Client: The target is a bacterial homeodomain-like domain-containing protein: MDTDKAIEIVNLLANGVDPETGEVFPNNSPYQHPEVIRSLFLAIKALEKMDKSEKRQKRLPRNAGKSWTEEEEYLLVKAFDEGKSINELSEVHKRTKGSIRSRLIKLEKIEEFKI

The starting minibinder is: MSEEEEEEIEEFLERLVKDWPDKDKKTAYYIMERLLRVAEEEGLSLEEALKRLEQSIRAYYEVMERRRAREANQ

Predicted starting complex, target first:
């Protein structure tokens, strides 16, 4: 299990929500006890520091922070329309997943945080 | 955390879950209320609280989608 998945699961538990069913835990559950909740939020902080440290050790992609040219935007849109994932696009363009997502939002290929 | 900041957090959530079923909105508001207690206890800034709320709601959305997919396959 990677750190991002662990954060997701512990986040739901700390909020009193079953990560499998989405149901709020009953009042007699350990996940409703204040000391358990506090401990789980502390665990989230530790996991977040661990995740940040792991990402800092990785080199930034070569094109991180560089301006987008019209040609690169065209190639991005083409590959996206062909079904490439955000992860695949990140690797091809040598840019962060966040940069890929933001550019696709600006180009109206995806929506910002759709629920 | 100030009353004004709590109102901003609630408005943010309301926009995020605007089109959700009422049951799922209830759970989202439950998550927000728990987060507000944590934010006050730990002295989180508005920015930190909004970030945590978004992360928590996104995690819950993934659970909603999996549940919806299971129900569709019954």
């Amino acid at each position: 299990m990677d750190t991002d998945k662990a954060i997701e699961i512990v986040n739901l538990l700390a909020n009193g929500v079953d990560p499998e069913t989405g149901e709020v835990f009953p009042n007699n559950s350990p996940y409703q006890h204040p000391e358990v909740i506090r401990s789980l939020f502390l665990a989230i902080k530790a996991l977040e520091k661990m995740d940040k440290s792991e990402k800092r050790q990785k080199r930034l992609p070569r094109n991180a922070g560089k301006s987008w040219t019209e040609e690169e935007e065209y190639l991005l849109v083409k590959a996206f329309d062909e079904g490439k994932s955000i992860n695949e696009l990140s690797e091809v363009h040598k840019r962060t997943k966040g940069s890929i997502r933001s550019r696709l939002i600006k180009l109206e290929k995806i929506e910002e945080f759709k629920i | 955390m100030s009353e004004e900041e709590e109102e901003e957090i609630e408005e943010f959530l309301e926009r995020l879950v605007k089109d959700w079923p009422d049951k799922d909105k209830k759970t989202a508001y439950y998550i927000m209320e728990r987060l507000l207690r944590v934010a006050e206890e730990e002295g989180l800034s508005l920015e930190e609280a909004l970030k945590r709320l978004e992360q928590s709601i996104r995690a819950y959305y993934e659970v909603m989608e999996r549940r919806r997919a299971r129900e569709a396959n019954q």

Consultant: All structures and effects of sequence changes discussed here are computed predictions, not measurements.

Client: How does the variant with binder serine 56 to alanine compare with the starting design in affinity?

Consultant: It is predicted to match it closely, so the start remains our template. Ser56, in the binder's third helix, hydrogen bonds to target Asn11 and Asn15, which alanine only grazes. New contacts, from binder Leu35 to target Phe41 and binder Gln55 to target Glu48, may compensate.

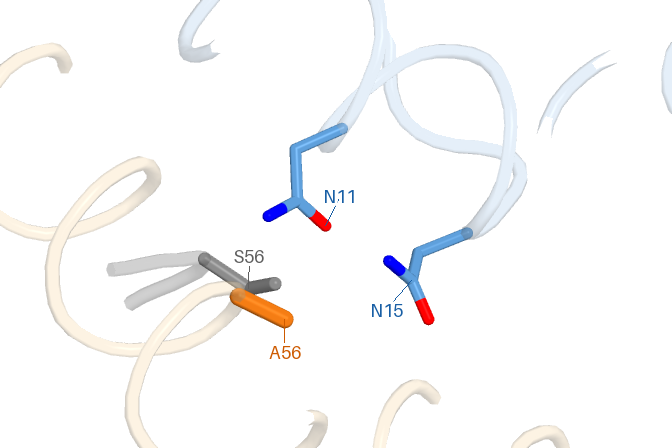
Serine 56 to alanine beside target Asn11 and Asn15, with the old side chain gray, the new one orange and target residues blue. The close-ups each come from a single predicted structure, whose polar contacts are dashed; the description keeps to bonds found in a majority of the models.

Client: Glutamine 55 to serine: good idea or bad idea for binding?

Consultant: Neither, really; predicted binding holds steady. Binder Gln55 just brushes target Asn11 and Glu48, and the shorter serine brushes only Asn11, so there seems little to lose. The template stays.

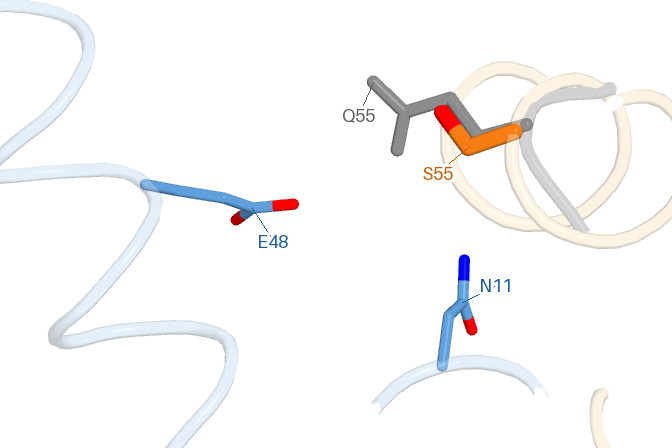
Glutamine 55 to serine, near target Asn11 and Glu48.

Client: What's the likely effect of glutamate 42 to phenylalanine, glutamine 55 to lysine and arginine 70 to asparagine together?

Consultant: Likely a large loss in binding. In the template, Glu42 forms a salt bridge with target Lys45, while binder Gln55 and Arg70 hardly reach the target. The variant cannot be placed reliably, so its contacts are unknown, and no single substitution can be blamed.

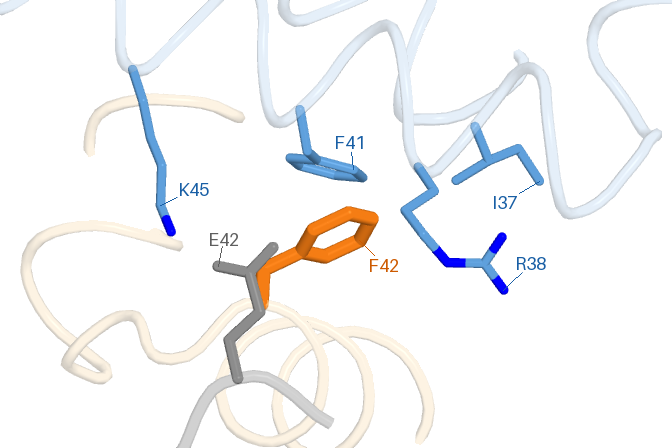
Glutamate 42 to phenylalanine, overlaid on the template's pose near target Ile37, Arg38, Phe41 and Lys45.

Client: How does glutamate 42 to aspartate compare with the template?

Consultant: Its predicted affinity is about the same, and it is not kept. The shorter acid, on the binder's second helix, trades the salt bridge with target Lys45 for one with target Arg38. Either positive partner appears to serve.

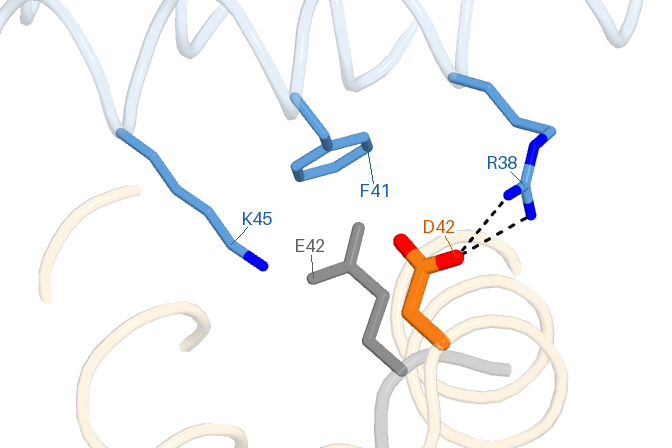
Glutamate 42 to aspartate, with target Arg38, Phe41 and Lys45.

Client: Glutamate 54 to isoleucine, isoleucine 57 to tryptophan and tyrosine 60 to arginine: good idea or bad?

Consultant: Bad idea; predicted binding drops sharply, with no dependable arrangement of the complex. Binder Glu54 and Ile57 have no steady target contact, whereas Tyr60 rests against target Val17 and Gly22. A charge on that nonpolar patch could hurt, as could a bulky tryptophan, but the effects are not separated.

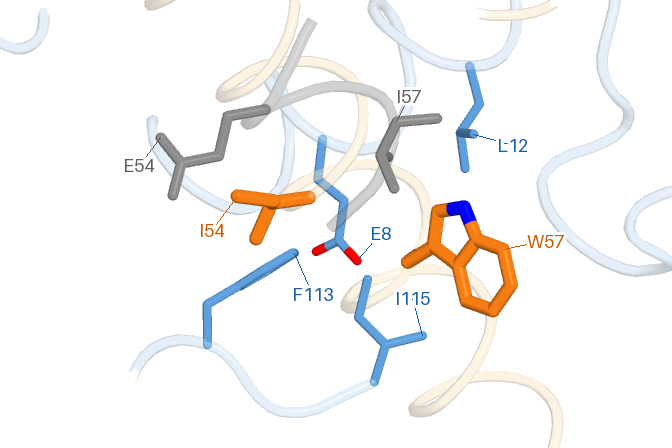
Isoleucine 57 to tryptophan and glutamate 54 to isoleucine, overlaid on the template's pose with target Glu8, Leu12, Phe113 and Ile115.

Client: What should I expect from valine 63 to tyrosine?

Consultant: Likely a loss in binding. Binder Val63 sits against Pro19 in a target loop. The variant's placement is uncertain, but the much larger ring may not fit where the compact valine does.

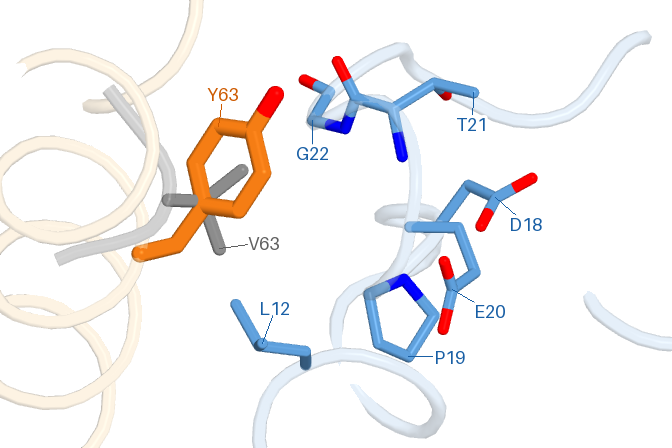
Valine 63 to tyrosine, beside target Leu12 and the loop from Asp18 to Gly22.

Client: How does alanine 59 to proline measure up to the template?

Consultant: It falls short in predicted affinity. Binder Ala59 nestles against target Glu8 and Leu12, and the variant gives no trustworthy contacts. Proline lacks the backbone hydrogen that helices use for bonding, so it may distort the third helix right at the interface.

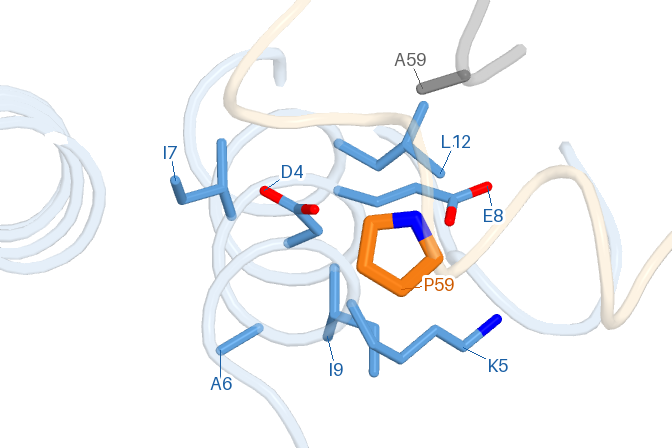
Alanine 59 to proline, overlaid on the template's pose near target residues including Lys5, Glu8 and Leu12.

Client: Leucine 44 to tryptophan: good or bad for binding?

Consultant: Good; predicted affinity rises, and this becomes the template. Leu44, in a binder loop, has no steady target contact, but tryptophan reaches target Phe41. That aromatic packing seems to outweigh losing binder Glu42's salt bridge to target Lys45 and binder Arg67's hydrogen bond to the backbone of target Thr21.

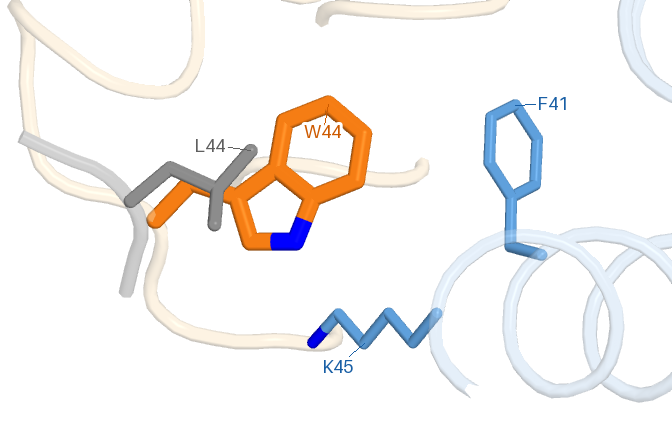
Leucine 44 to tryptophan, with target Phe41 and Lys45.

Client: What's the likely effect of serine 56 to leucine?

Consultant: Likely no real change, so serine stays. Leucine replaces the hydrogen bonds to target Asn11 and Asn15 with packing, and the binder shifts. Its Arg67 and Arg70 gain hydrogen bonds to the backbone of target Thr21 and Glu20, but its Ile31 and Arg34 lose some contacts and its Glu62 nears the like-charged target Glu8. These changes may cancel.

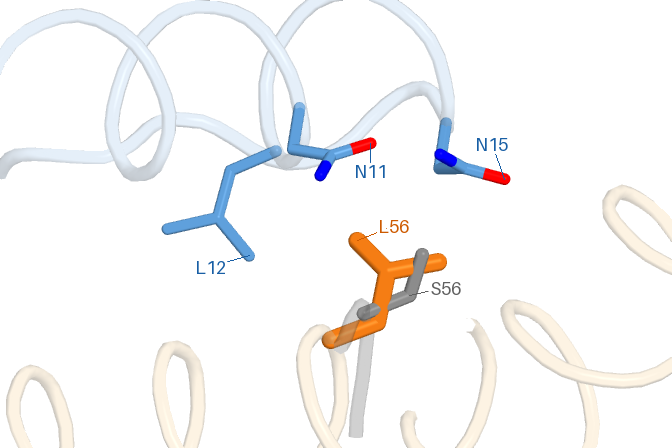
Serine 56 to leucine, with target Asn11, Leu12 and Asn15.

Client: How does the isoleucine 31 to tyrosine variant compare?

Consultant: It is predicted to fall far short of the template. Ile31, on the binder's second helix, fits against target Asn15 and Val17. No convincing complex emerges with tyrosine, perhaps because the site is too snug for a long aromatic side chain.

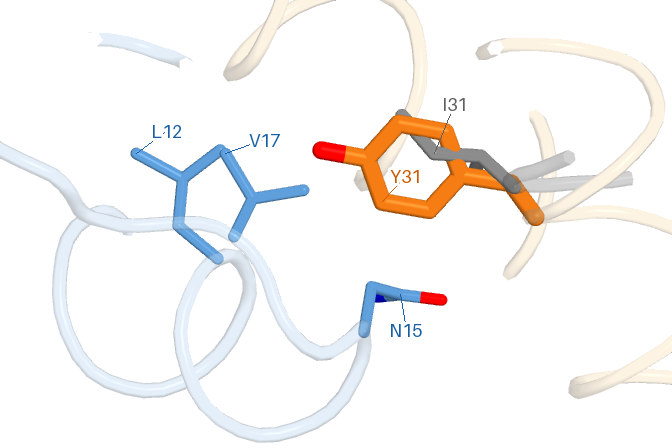
Isoleucine 31 to tyrosine, with target Leu12, Asn15 and Val17.

Client: Glutamate 41 to aspartate, glutamine 55 to histidine and arginine 67 to valine: good idea or bad?

Consultant: Neither; modelled binding holds steady, and none is carried forward. Binder Asp41 grazes target Arg38, His55 stays as marginal as glutamine, and Val67 settles against target Thr21, which arginine only skims. Binder Arg66 gains a salt bridge to target Glu8, and binder Arg70 a hydrogen bond to the backbone of target Glu20. The contacts don't explain why these additions bring no benefit.

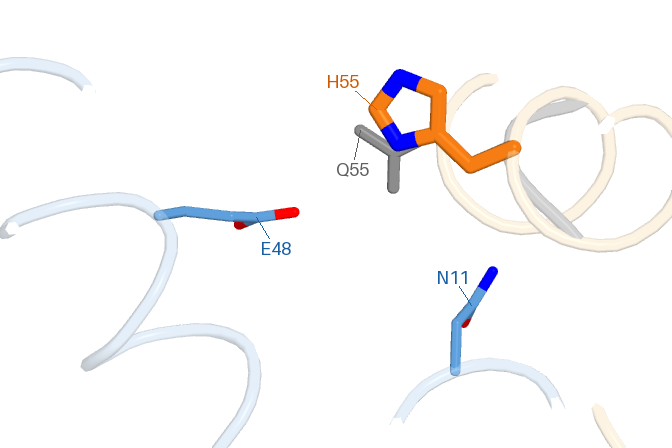
Glutamine 55 to histidine near target Asn11 and Glu48, with the old binder overlaid on the new pose.

Client: What's the likely effect of serine 56 to alanine, now that the template carries Trp44?

Consultant: Likely a large gain in binding, making this the new template. Alanine gives up the hydrogen bonds to target Asn11 and Asn15 and tucks against Asn15, while binder Arg66 gains a salt bridge to target Glu8. A methyl group may allow a close fit without the shift seen with leucine. Yet the same substitution is neutral in the starting design, so its benefit appears to depend on binder Trp44, for reasons the contacts leave unclear.

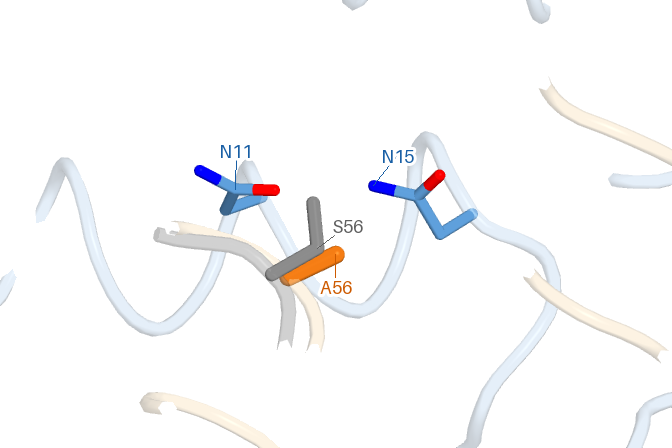
Serine 56 to alanine, with target Asn11 and Asn15.

Client: How does arginine 52 to glutamine compare with that template?

Consultant: Its predicted affinity is far lower. Arg52, on the binder's third helix, forms a salt bridge with target Glu48. Neutral glutamine cannot replace that charge, and the variant has no reliable placement, which suggests the pair helps anchor the binder.

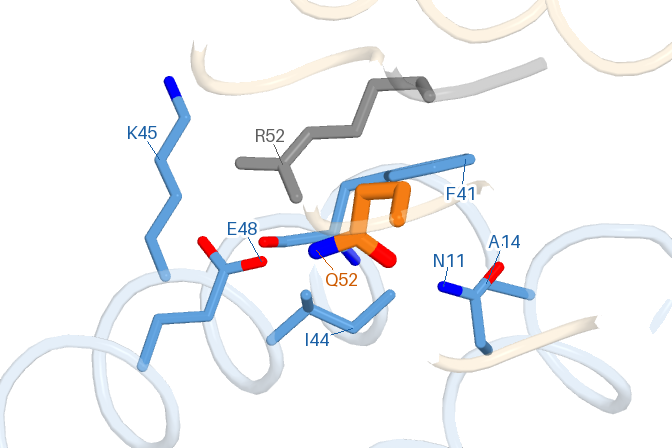
Arginine 52 to glutamine, overlaid on the template's pose near target residues including Phe41, Ile44 and Glu48.

Client: Arginine 34 to tyrosine: good idea or bad?

Consultant: Bad idea; computed binding drops steeply. Binder Arg34 hydrogen bonds to target Gln32 and the backbone of target Ala14, Asn15 and Tyr31, while lying against target Asn15 and Ile37. The variant's contacts are uncertain, but a rigid ring with one hydroxyl probably cannot rebuild that network.

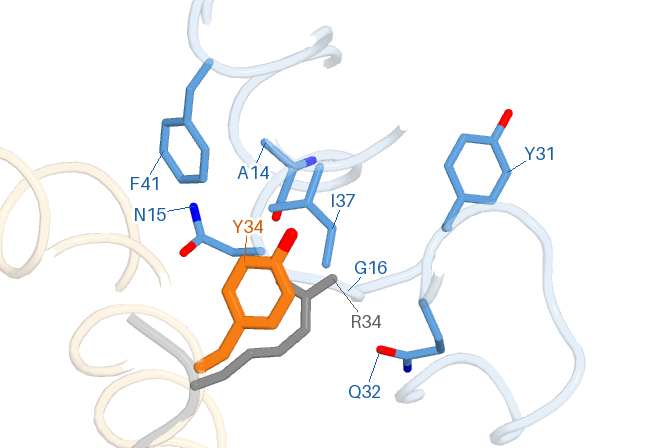
Arginine 34 to tyrosine, overlaid on the template's pose near target residues including Ala14, Asn15, Tyr31 and Gln32.

Client: What's the likely effect of threonine 27 to valine, glutamine 55 to serine and glutamate 62 to arginine?

Consultant: Likely a gain in binding, and all three enter the template. Binder Val27, like threonine, only skims target Val17, Gly22 and Val24. Binder Ser55 exchanges glutamine's hydrogen bond to target Glu48 for side-chain and backbone bonds to target Asn11. Binder Arg62 packs against target Glu8 and forms a salt bridge, where glutamate offers a like charge. Meanwhile binder Val63 loses its packing against target Pro19. The charge reversal is a plausible contributor, but no variant isolates it, and Ser55 alone is neutral in the starting design.

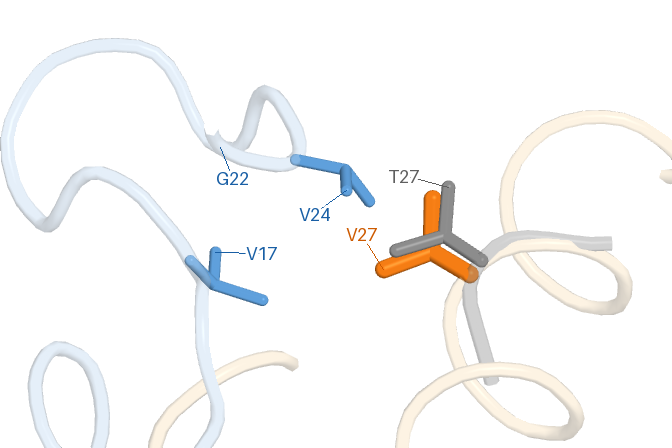
Threonine 27 to valine, with target Val17, Gly22 and Val24.

Client: How does the variant with glutamate 5 to aspartate, tyrosine 30 to histidine and tyrosine 60 to leucine compare?

Consultant: It is predicted to match the template closely and is not adopted. Binder position 5 has no steady target contact either way. Binder His30 still touches target Val24, but hydrogen bonds to the backbone of target Asn15 instead of to Gln32. Binder Leu60 keeps target Gly22 while losing Leu12 and Val17. New packing by binder Val27, Leu35 and Val63 may offset this and the contacts lost by binder Arg34, Glu42 and Ser55.

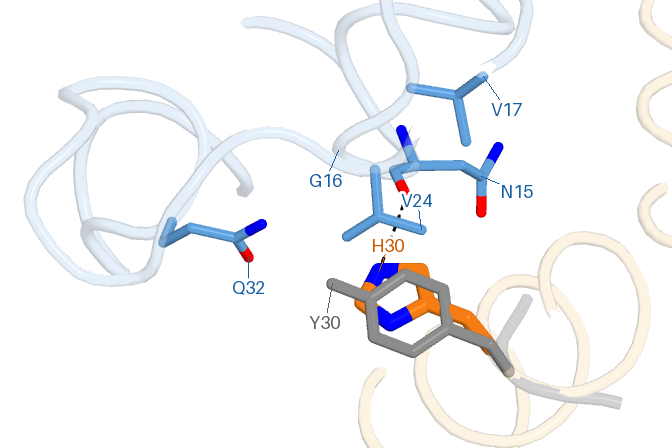
Tyrosine 30 to histidine, with target Asn15, Gly16, Val17, Val24 and Gln32.

Client: Glutamate 8 to arginine, again with tyrosine 30 to histidine and tyrosine 60 to leucine: good or bad?

Consultant: Neither; expected binding holds steady, and the template stays. Position 8, in the binder's first helix, makes no steady target contact with either charge. Binder His30 and Leu60 behave as before, with the same new packing elsewhere, which suggests the first-helix substitutions matter little.

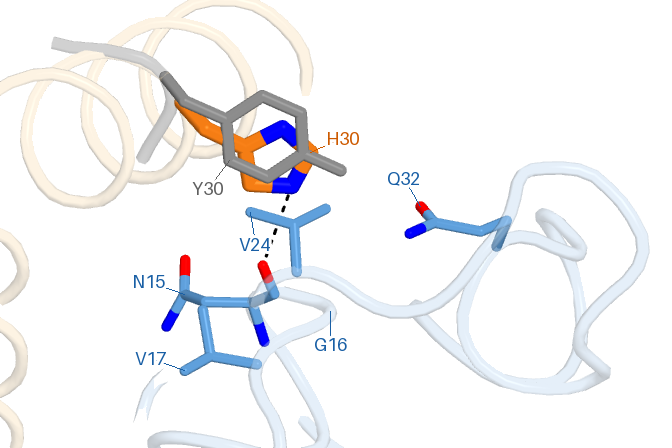
Tyrosine 30 to histidine in this variant, near target residues including Asn15, Val24 and Gln32.

Client: Which design comes out best overall?

Consultant: The one carrying Val27, Trp44, Ser55, Ala56 and Arg62, predicted to bind far better than the start and with a confidently modelled interface: MSEEEEEEIEEFLERLVKDWPDKDKKVAYYIMERLLRVAEEEGWSLEEALKRLESAIRAYYRVMERRRAREANQ

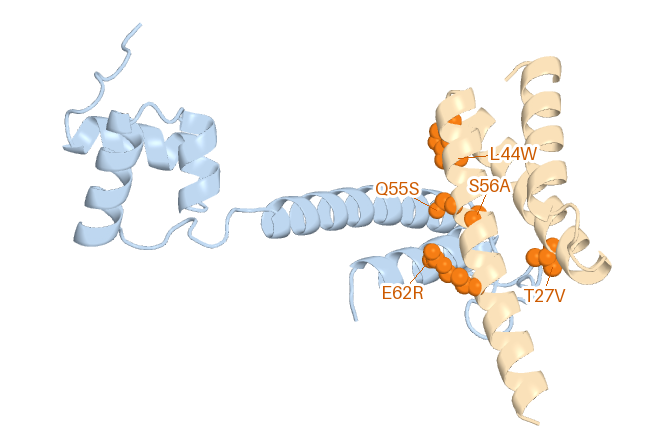
The final complex, with the target pale blue, the binder pale orange and side chains that differ from the start as orange spheres.

Client: What does this target want from a binder?

Consultant: The predictions favor an interface carried by the binder's second and third helices. It relies on arginine at 34 to hydrogen bond with the target backbone and arginine at 52 to pair with target Glu48. Tryptophan at loop position 44 suits target Phe41 and, alongside it, alanine at 56 suits target Asn15. Valine at 27, serine at 55 and arginine at 62 are favored as a group, with the arginine facing target Glu8.

The predictions also favor aliphatic side chains at binder positions 31, 59 and 63. They argue against tyrosine at 31, 34 or 63, proline at 59 and glutamine at 52, and against the combinations containing binder Phe42 or Arg60. Histidine at 30 with leucine at 60 is tolerated, but brings no predicted gain.